# Fitting a minibinder against the tryptophan helix of UreE

A tryptophan juts from a helix of the urease accessory protein UreE, with leucine and valine side chains nearby and a histidine in the loop beyond. This bacterial protein is our target, and the binder is an 87-residue helical miniprotein. All structures and outcomes here come from model predictions, not from experiments.

Target sequence: MRAQSILPAGAWDAAQEIDHVLIDYDRRYRRRILLPTEGGGSVLVDMAQAVRLRDGDGLVLDDGHVVRVCAQPEKLLDIHAHDQASLLRIVWHLGNRHLPVQVHGEHIRIRADHVIEEMVIGLNGHVETVEAPFDPEAGAYAGGHQHQHDDEEDHHHD

Starting binder: GDDDEDEDRLIERVRYFLTNRRIAQKLFENWLESARKNGDVSEEEIAKEKKEFEEIMKEFEAKALYFIREEGISPEVFEALEKEVNQ

The predicted pose of the binder on its target:
């Protein structure tokens, strides 16, 4: 099955859904990716440009059916601090490492990483592991996918 | 080659930087509003945290200038990215 377009959540009829995919954050910003479906098949996502796949989006198949995108819960660190300066210092250091950050109430969330966890604790952060969909702030995208290791495609991407 | 991708990567890095700056601003603003509303935080503690916030914002500002002066992003593009992030 192949999808070359996406309909946003709420813009497509549930009767069109024939299958769904569970995808984590790393796989939700891609130009081209082959995904196993929960129904036991596969769907090739093949877009002209890299697109963000959000929870509830519909991958439109060549025959007009839809495969639903589901954000897979993944291991995250839920971070808070006793004082505000410590929390803001943590955000500064995460930013210097180009790590995606989600604001969740008065806490922040990042993808679980033992080295980063140690840094956060060293900056007076308090850390809890949670299993949840990762939804970082817009622009906090760590997609070095934009041709980072094979950038010269003779501009044929389109 | 490499030069074409350098500009795209610079824009993405600046967008990410501006997003993190906005996150820091949002977190401080939310904390300050809560602290004043609840009254559990002394004015002396608020002043201390405000001073620390200002110091951290100076670090963000220095990096913003670095992107413009050393990495060469145009101020017009930088401003457009700021407006995008602040939506």
């Amino acid at each position: 099955m192949r999808a070359q377009s996406i309909l946003p959540a709420g813009a497509w009829d549930a009767a069109q859904e024939i299958d769904h995919v569970l995808i984590d954050y790393d796989r939700r910003y891609r130009r081209r990716i082959l995904l196993p479906t929960e129904g036991g098949g596969s769907v090739l996502v093949d877009m002209a440009q890299a697109v963000r796949l959000r929870d509830g989006d519909g991958l439109v198949l060549d025959d007009g059916h839809v495969v639903r995108v589901c954000a897979q819960p993944e291991k995250l660190l839920d971070i808070h601090a006793h004082d505000q300066a410590s929390l803001l210092r943590i955000v500064w250091h995460l930013g210097n490492r180009h790590l995606p950050v989600q604001v969740h109430g008065e806490h922040i969330r990042i993808r679980a990483d033992h080295v980063i966890e140690e840094m956060v604790i060293g900056l007076n952060g308090h850390v809890e592991t949670v299993e949840a969909p990762f939804d970082p702030e817009a622009g906090a995208y760590a997609g070095g996918h934009q041709h980072q290791h094979d950038d010269e495609e003779d501009h044929h991407h389109d | 080659g490499d030069d074409d991708e350098d500009e795209d990567r610079l824009i993405e890095r600046v967008r990410y930087f501006l997003t993190n700056r906005r996150i820091a601003q949002k977190l401080f603003e939310n904390w300050l509003e809560s602290a004043r509303k609840n009254g559990d935080v002394s004015e002396e503690e608020i002043a201390k945290e405000k001073k620390e916030f200002e110091e951290i914002m100076k670090e963000f500002e220095a990096k913003a200038l670095y992107f413009i002066r050393e990495e060469g992003i145009s101020p017009e593009v930088f401003e457009a990215l700021e407006k995008e992030v602040n939506q």

The tryptophan is the target's Trp92. The binder's second helix lies against it, while its first helix runs past the target's His98, Val91 and Gln84. Each step mutates the best design so far, the incumbent, and is judged against it.

## The target's helix and neighboring strands

Step 1 is R15S + F53I. The binder's Arg15 grazes the target's Gly139, and its Phe53 rests on Leu88. Predicted affinity is essentially unchanged, so the starting design stays. Ser15 settles on the target's Ala140 and Ile53 on Gln84 and Leu88, while the binder's Glu52 loses its salt bridge to Arg89. Isoleucine plausibly covers the leucine about as well as a ring does.

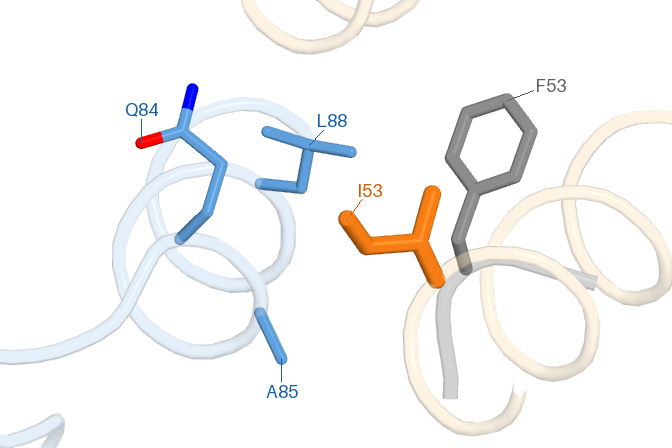
F53I beside the target's Gln84, Ala85 and Leu88, with the old side chain gray, the new one orange and target residues blue. Here and below, any dashes link polar atoms that lie close in one sampled model; some don't hold up in repeat predictions, and the text doesn't count them.

In step 2, E12V + N20V, the binder gives up a glutamate that brushes the target's Gly143 and an asparagine that sits on Gly95. The pair is predicted to leave binding where it was, and is dropped. Val12 makes only glancing contact, and Val20 packs on the target's Val91 and Trp92. That nonpolar gain may be offset by losses such as the backbone hydrogen bond from binder Leu27 to target Gln84.

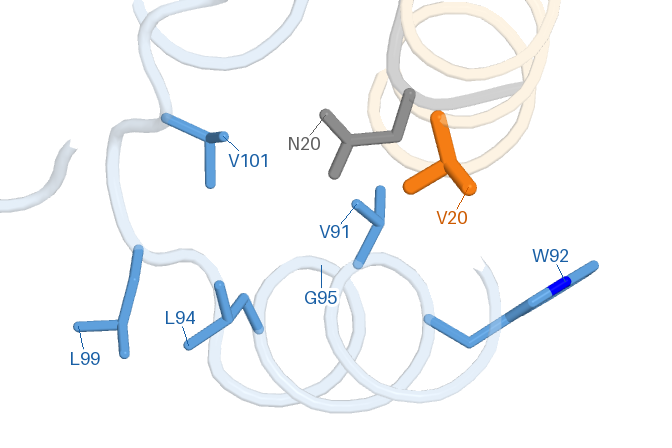
N20V among the target's Val91, Trp92, Gly95 and Val101.

Step 3 combines R9L + N20R + L27K. The binder's Arg9 skims the target's Gln146, Asn20 lies on Gly95, and Leu27 packs on Leu87, Leu88 and Ile108 besides bonding to Gln84. This set is predicted to destabilize the complex severely and is discarded. The model cannot place the binder with confidence, so there are no new contacts to read. Pushing positive charges into largely nonpolar surroundings at 20 and 27 is a likely cause, though no single mutation can be blamed.

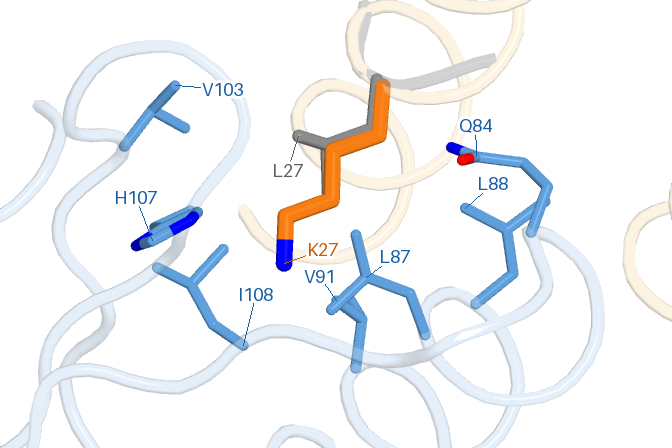
L27K laid onto the earlier design's pose, near the target's Gln84, Leu87, Leu88 and Ile108.

Step 4 is R9K + I23L, again changing the binder arginine near Gln146, along with an isoleucine nestled among the target's Val91, Val101, Val103 and Glu137. Predicted affinity holds level, and the incumbent remains. Lys9 finds no steady partner, while Leu23 keeps those neighbors except Val91. The patch seems to accept either branched nonpolar shape.

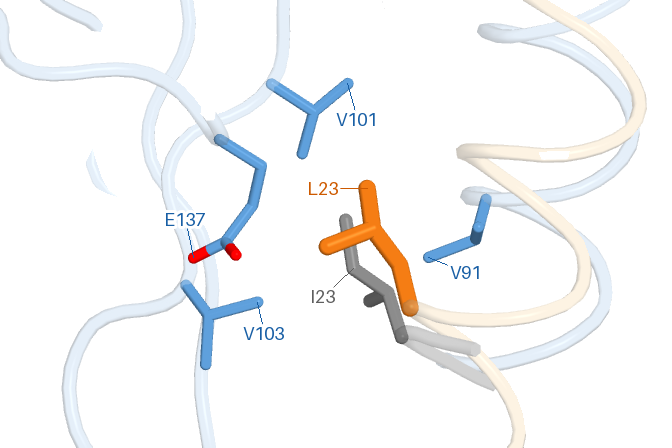
I23L with the target's Val91, Val101, Val103 and Glu137.

## The edges of the site

Step 5 tests R9N alone, removing the binder arginine's faint touch on the target's Gln146. No real change in binding is predicted, and the mutation is not kept. Asn9 has no lasting target contact, which suggests that position 9 contributes little in this pose.

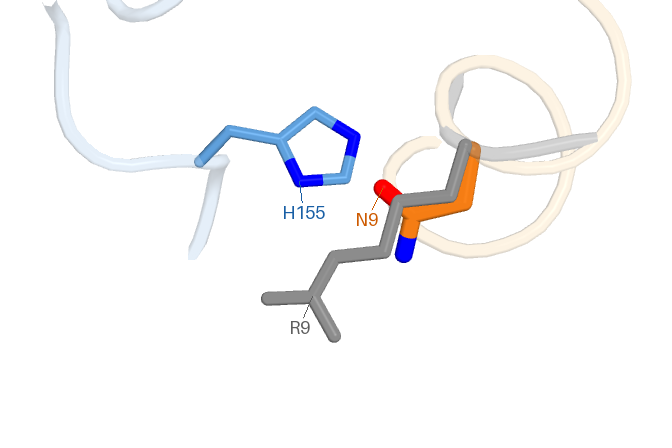
R9N and the target's His155, with the old binder laid onto the new pose.

Step 6, S34R, replaces a serine on the binder's first helix that only just reaches the target's Glu106. The mutation is predicted to boost binding, and this design becomes the incumbent. Arg34 lies against Glu106 and forms a salt bridge with it as the pose shifts. A long, positive side chain probably suits an acidic partner that serine is too short to engage.

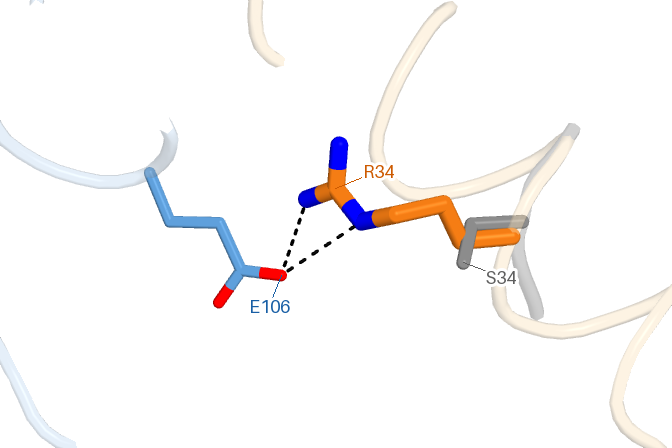
S34R and the target's Glu106, with the old binder laid onto the new pose.

## Around the valine patch and Trp92

Step 7 brings F17T + I23M. The binder's Phe17 lightly touches the target's Gly95, and Ile23 occupies the patch of Val91, Val101, Val103 and Glu137. Predicted affinity is lower, so both are set aside. Thr17 has no steady contact and Met23 keeps isoleucine's partners, but the binder shifts, losing Phe28's packing on the target's Leu88 and Glu52's salt bridge to Arg89. Either a floppier side chain at 23 or the missing ring at 17 could be responsible.

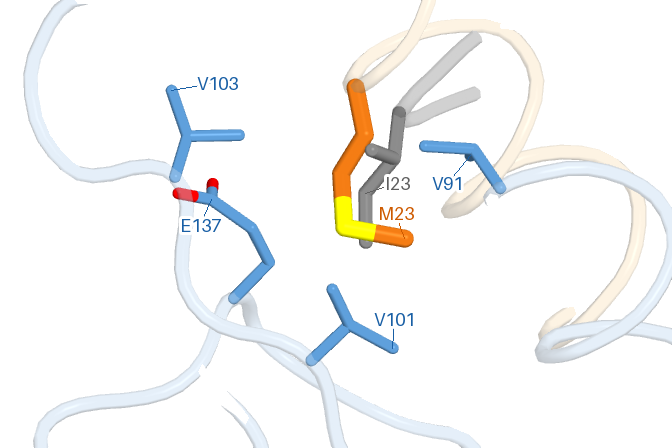
I23M against the target's Val91, Val101, Val103 and Glu137.

Step 8 is K63L, on the binder's second helix, where the lysine now just grazes the target's Asn96. It is predicted to diminish binding and goes no further. Leu63 does pack on the target's Trp92, while the hydrogen bond from binder Leu27 to Gln84 disappears. The local contacts do not explain the drop well; perhaps the polar end of this helix prefers a side chain that can donate hydrogen bonds.

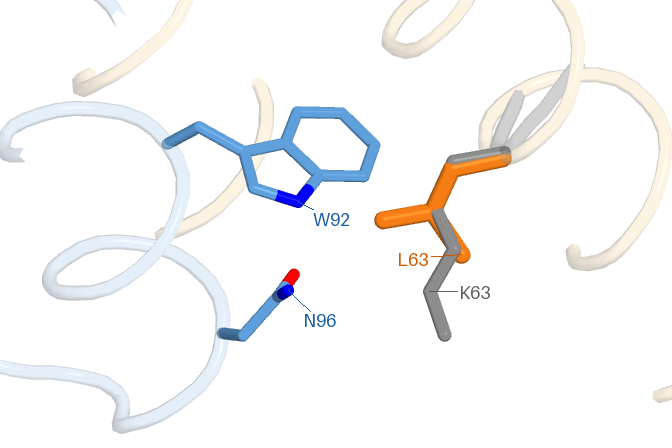
K63L near the target's Trp92 and Asn96, with the old binder laid onto the new pose.

## The binder's third helix and the Leu87 patch

Step 9, V85L, enlarges a valine on the binder's third helix that has no steady contact with the target. Predicted affinity barely moves, and the valine stays. Leu85 finds no regular partner either, so the extra carbon presumably has nothing to work with.

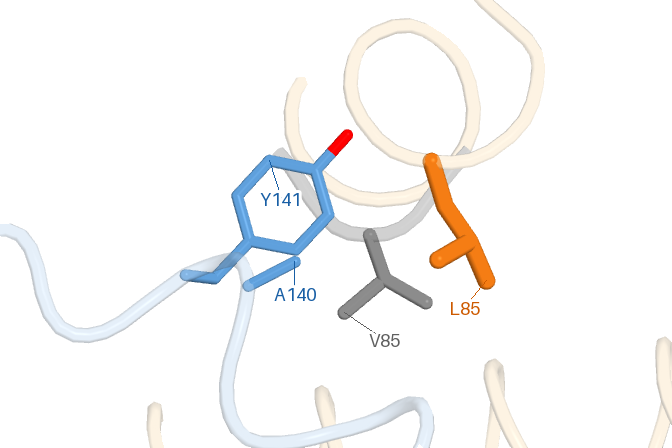
V85L with the target's Ala140 and Tyr141.

Step 10 tries L27Y, where the binder's leucine packs on the target's Leu87 and Leu88 and makes a backbone hydrogen bond to Gln84. The complex is predicted to be about as stable as before, so the incumbent holds. Tyr27 keeps Gln84 and Leu87, reaches Val103, Glu106 and Ile108, and hydrogen bonds to the backbone of Gly105 and His107. However, it leaves Leu88, and the binder's Arg34 stops packing on Glu106. There appears to be room for a ring, but its gains may merely replace other contacts.

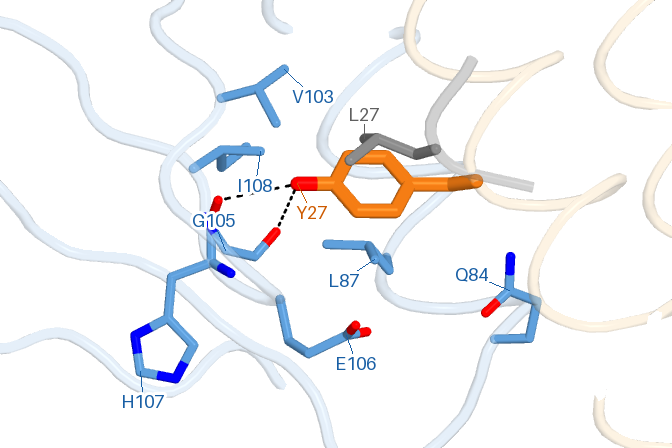
L27Y among the target's Gln84, Leu87, Val103, Gly105, Glu106, His107 and Ile108.

## The His98 loop and the Trp92 ring

Step 11 pairs D4E + Y16N. The binder's Asp4 has no steady partner, while Tyr16 lies across the target's His98, Leu99 and Pro100. Together they are predicted to stabilize the complex, and both are carried forward. The pose shifts, with Asn16 packing on His98 and hydrogen bonding to its backbone; Glu4 still lacks a partner. A small amide may fit the loop's backbone better than a bulky ring, although the two mutations are not tested apart.

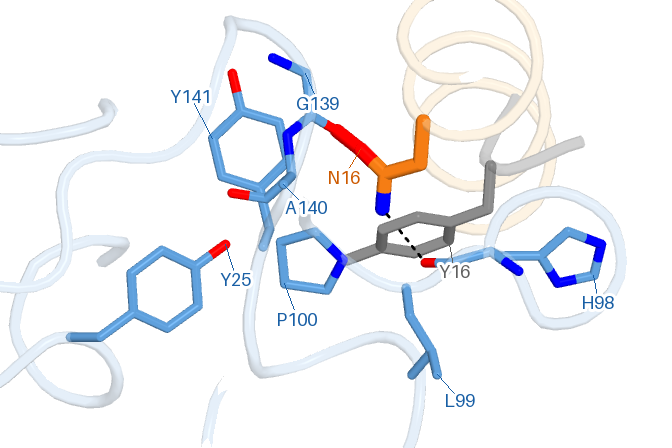
Y16N at the target's His98, Leu99 and Pro100.

Step 12 is F60H, swapping the binder ring that rests on the target's Trp92. Predicted affinity comes out lower, and phenylalanine is retained. His60 still meets Trp92, but the binder moves, and its Asn16 and Asn20 lose their hydrogen bonds to the backbone of His98 and Leu99. The smaller, more polar ring is probably a poorer match for tryptophan, with effects that spread to the first helix.

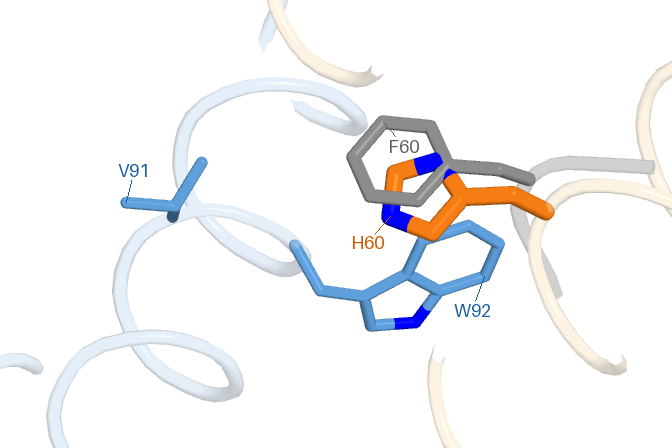
F60H beside the target's Val91 and Trp92.

## Along the binder's second helix

Step 13, A47Q, alters a binder alanine with no regular target contact. The model predicts much the same binding, and the change is left behind. Gln47 also stays clear of the target, which likely explains the indifference.

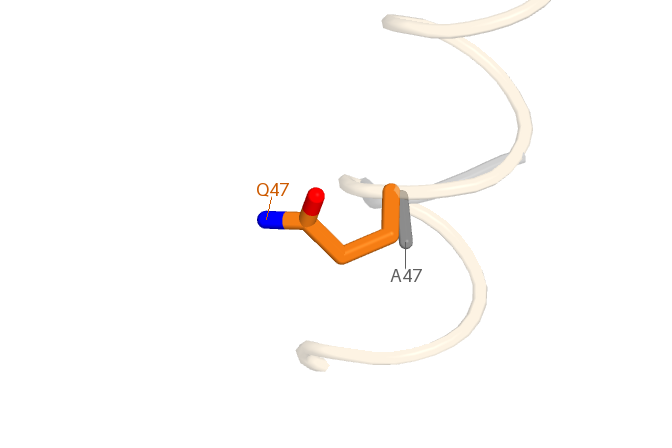
A47Q, with the old binder laid onto the new pose and no target residue close enough to draw.

Step 14 makes K26M + I56L + E59K. The binder's Lys26 brushes the target's Glu137, Ile56 packs on Leu88 and Arg89, and Glu59 leans on Trp92. Predicted affinity is comparable, leaving the incumbent in place. In a shifted pose, Met26 skims Val103 and Gly139, Leu56 covers Leu88 and Trp92, and Lys59 stays on Trp92. The tryptophan may care more about the carbon stem at 59 than its charge, though opposing effects could be cancelling.

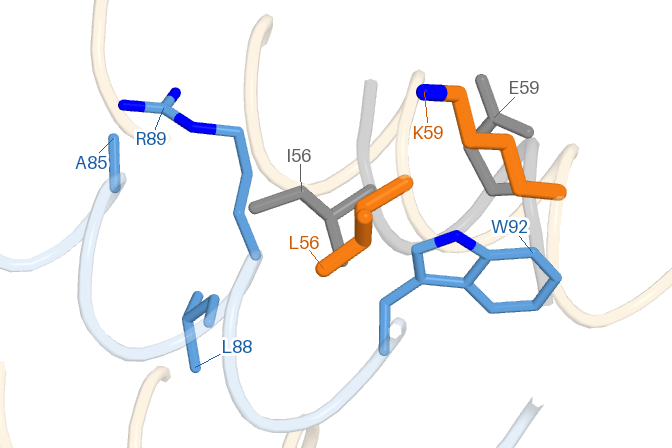
I56L + E59K facing the target's Ala85, Leu88, Arg89 and Trp92.

## From Asp83 to His98

Step 15 is R15L + F28S + E49V. The binder's Arg15 packs on the target's Gly139 and Phe28 on Leu88. Its Glu49 touches Gln84 and hydrogen bonds to the backbone of Ala85, but sits near the like-charged Asp83. The trio is predicted to boost binding and becomes the incumbent.

Leu15 now rests on Ala140, Ser28 on Leu88 and Val49 on Gln84. As the pose shifts, the binder's Asp8 gains a salt bridge to the target's Arg31, and its Arg9 bonds to the backbone of Tyr29. Relief of repulsion from Asp83 is a plausible contributor, as is reseating the first helix, but the credit belongs to the set.

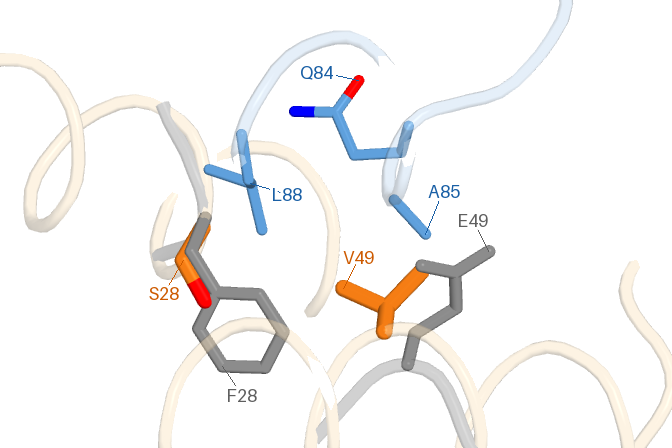
E49V + F28S near the target's Gln84, Ala85 and Leu88, with the old binder laid onto the new pose.

Step 16, F67S, removes a binder ring that packs on the target's His98. It is predicted to diminish binding sharply and is rejected. Ser67 makes no steady contact, the pose moves, and the binder's Asp8 and Arg9 lose their hold on the target's Arg31, Ala50 and Tyr29. The phenylalanine likely braces the binder against His98, and may also support its own fold.

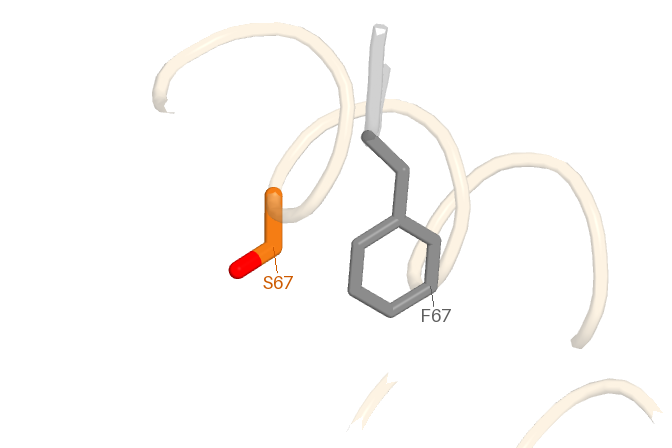
F67S, with the old binder laid onto the new pose and no target residue near enough to draw.

## What UreE wants from a binder

The best design comes from step 15 and carries D4E + R15L + Y16N + F28S + S34R + E49V. Its interface is confidently modelled, and its predicted affinity is far higher than the starting design's.

Final binder: GDDEEDEDRLIERVLNFLTNRRIAQKLSENWLERARKNGDVSEEEIAKVKKEFEEIMKEFEAKALYFIREEGISPEVFEALEKEVNQ

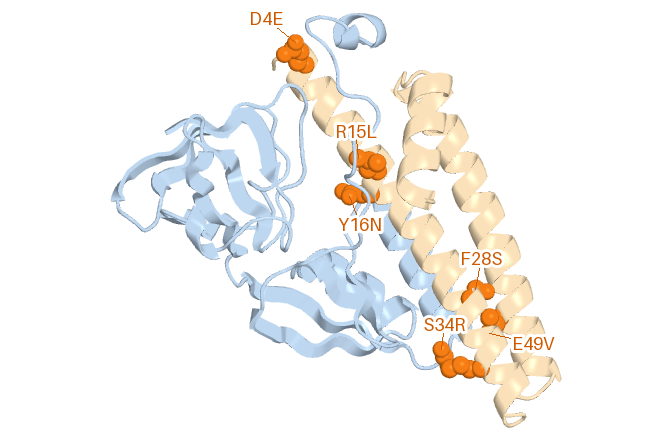
The final complex, with the target pale blue, the binder pale orange and side chains that differ from the start as orange spheres.

The predictions favor a nonpolar center. Phenylalanines at binder positions 60 and 67 cover the target's Trp92 and His98, isoleucine or leucine at 23 fills the valine patch, and leucine or tyrosine at 27 meets Leu87. Position 56 supplies a branched side chain for Leu88.

Around that center, they favor matched polar groups. The binder's Asn16 and Asn20 bond to the backbone of the His98 loop, and Lys63, in the final pose, to Asn96 and His98. Arg34 pairs with the target's Glu106, Glu4 and Asp8 with Arg31, and the second helix's glutamates with Arg89. Many of these are seen in the model without being tested singly.

The predictions argue against histidine at 60, serine at 67 and leucine at 63. More tentatively, since the evidence comes from combined mutations, avoid positive charges at 20 and 27, the pairing of Thr17 with Met23, and an acid at 49 beside the target's Asp83.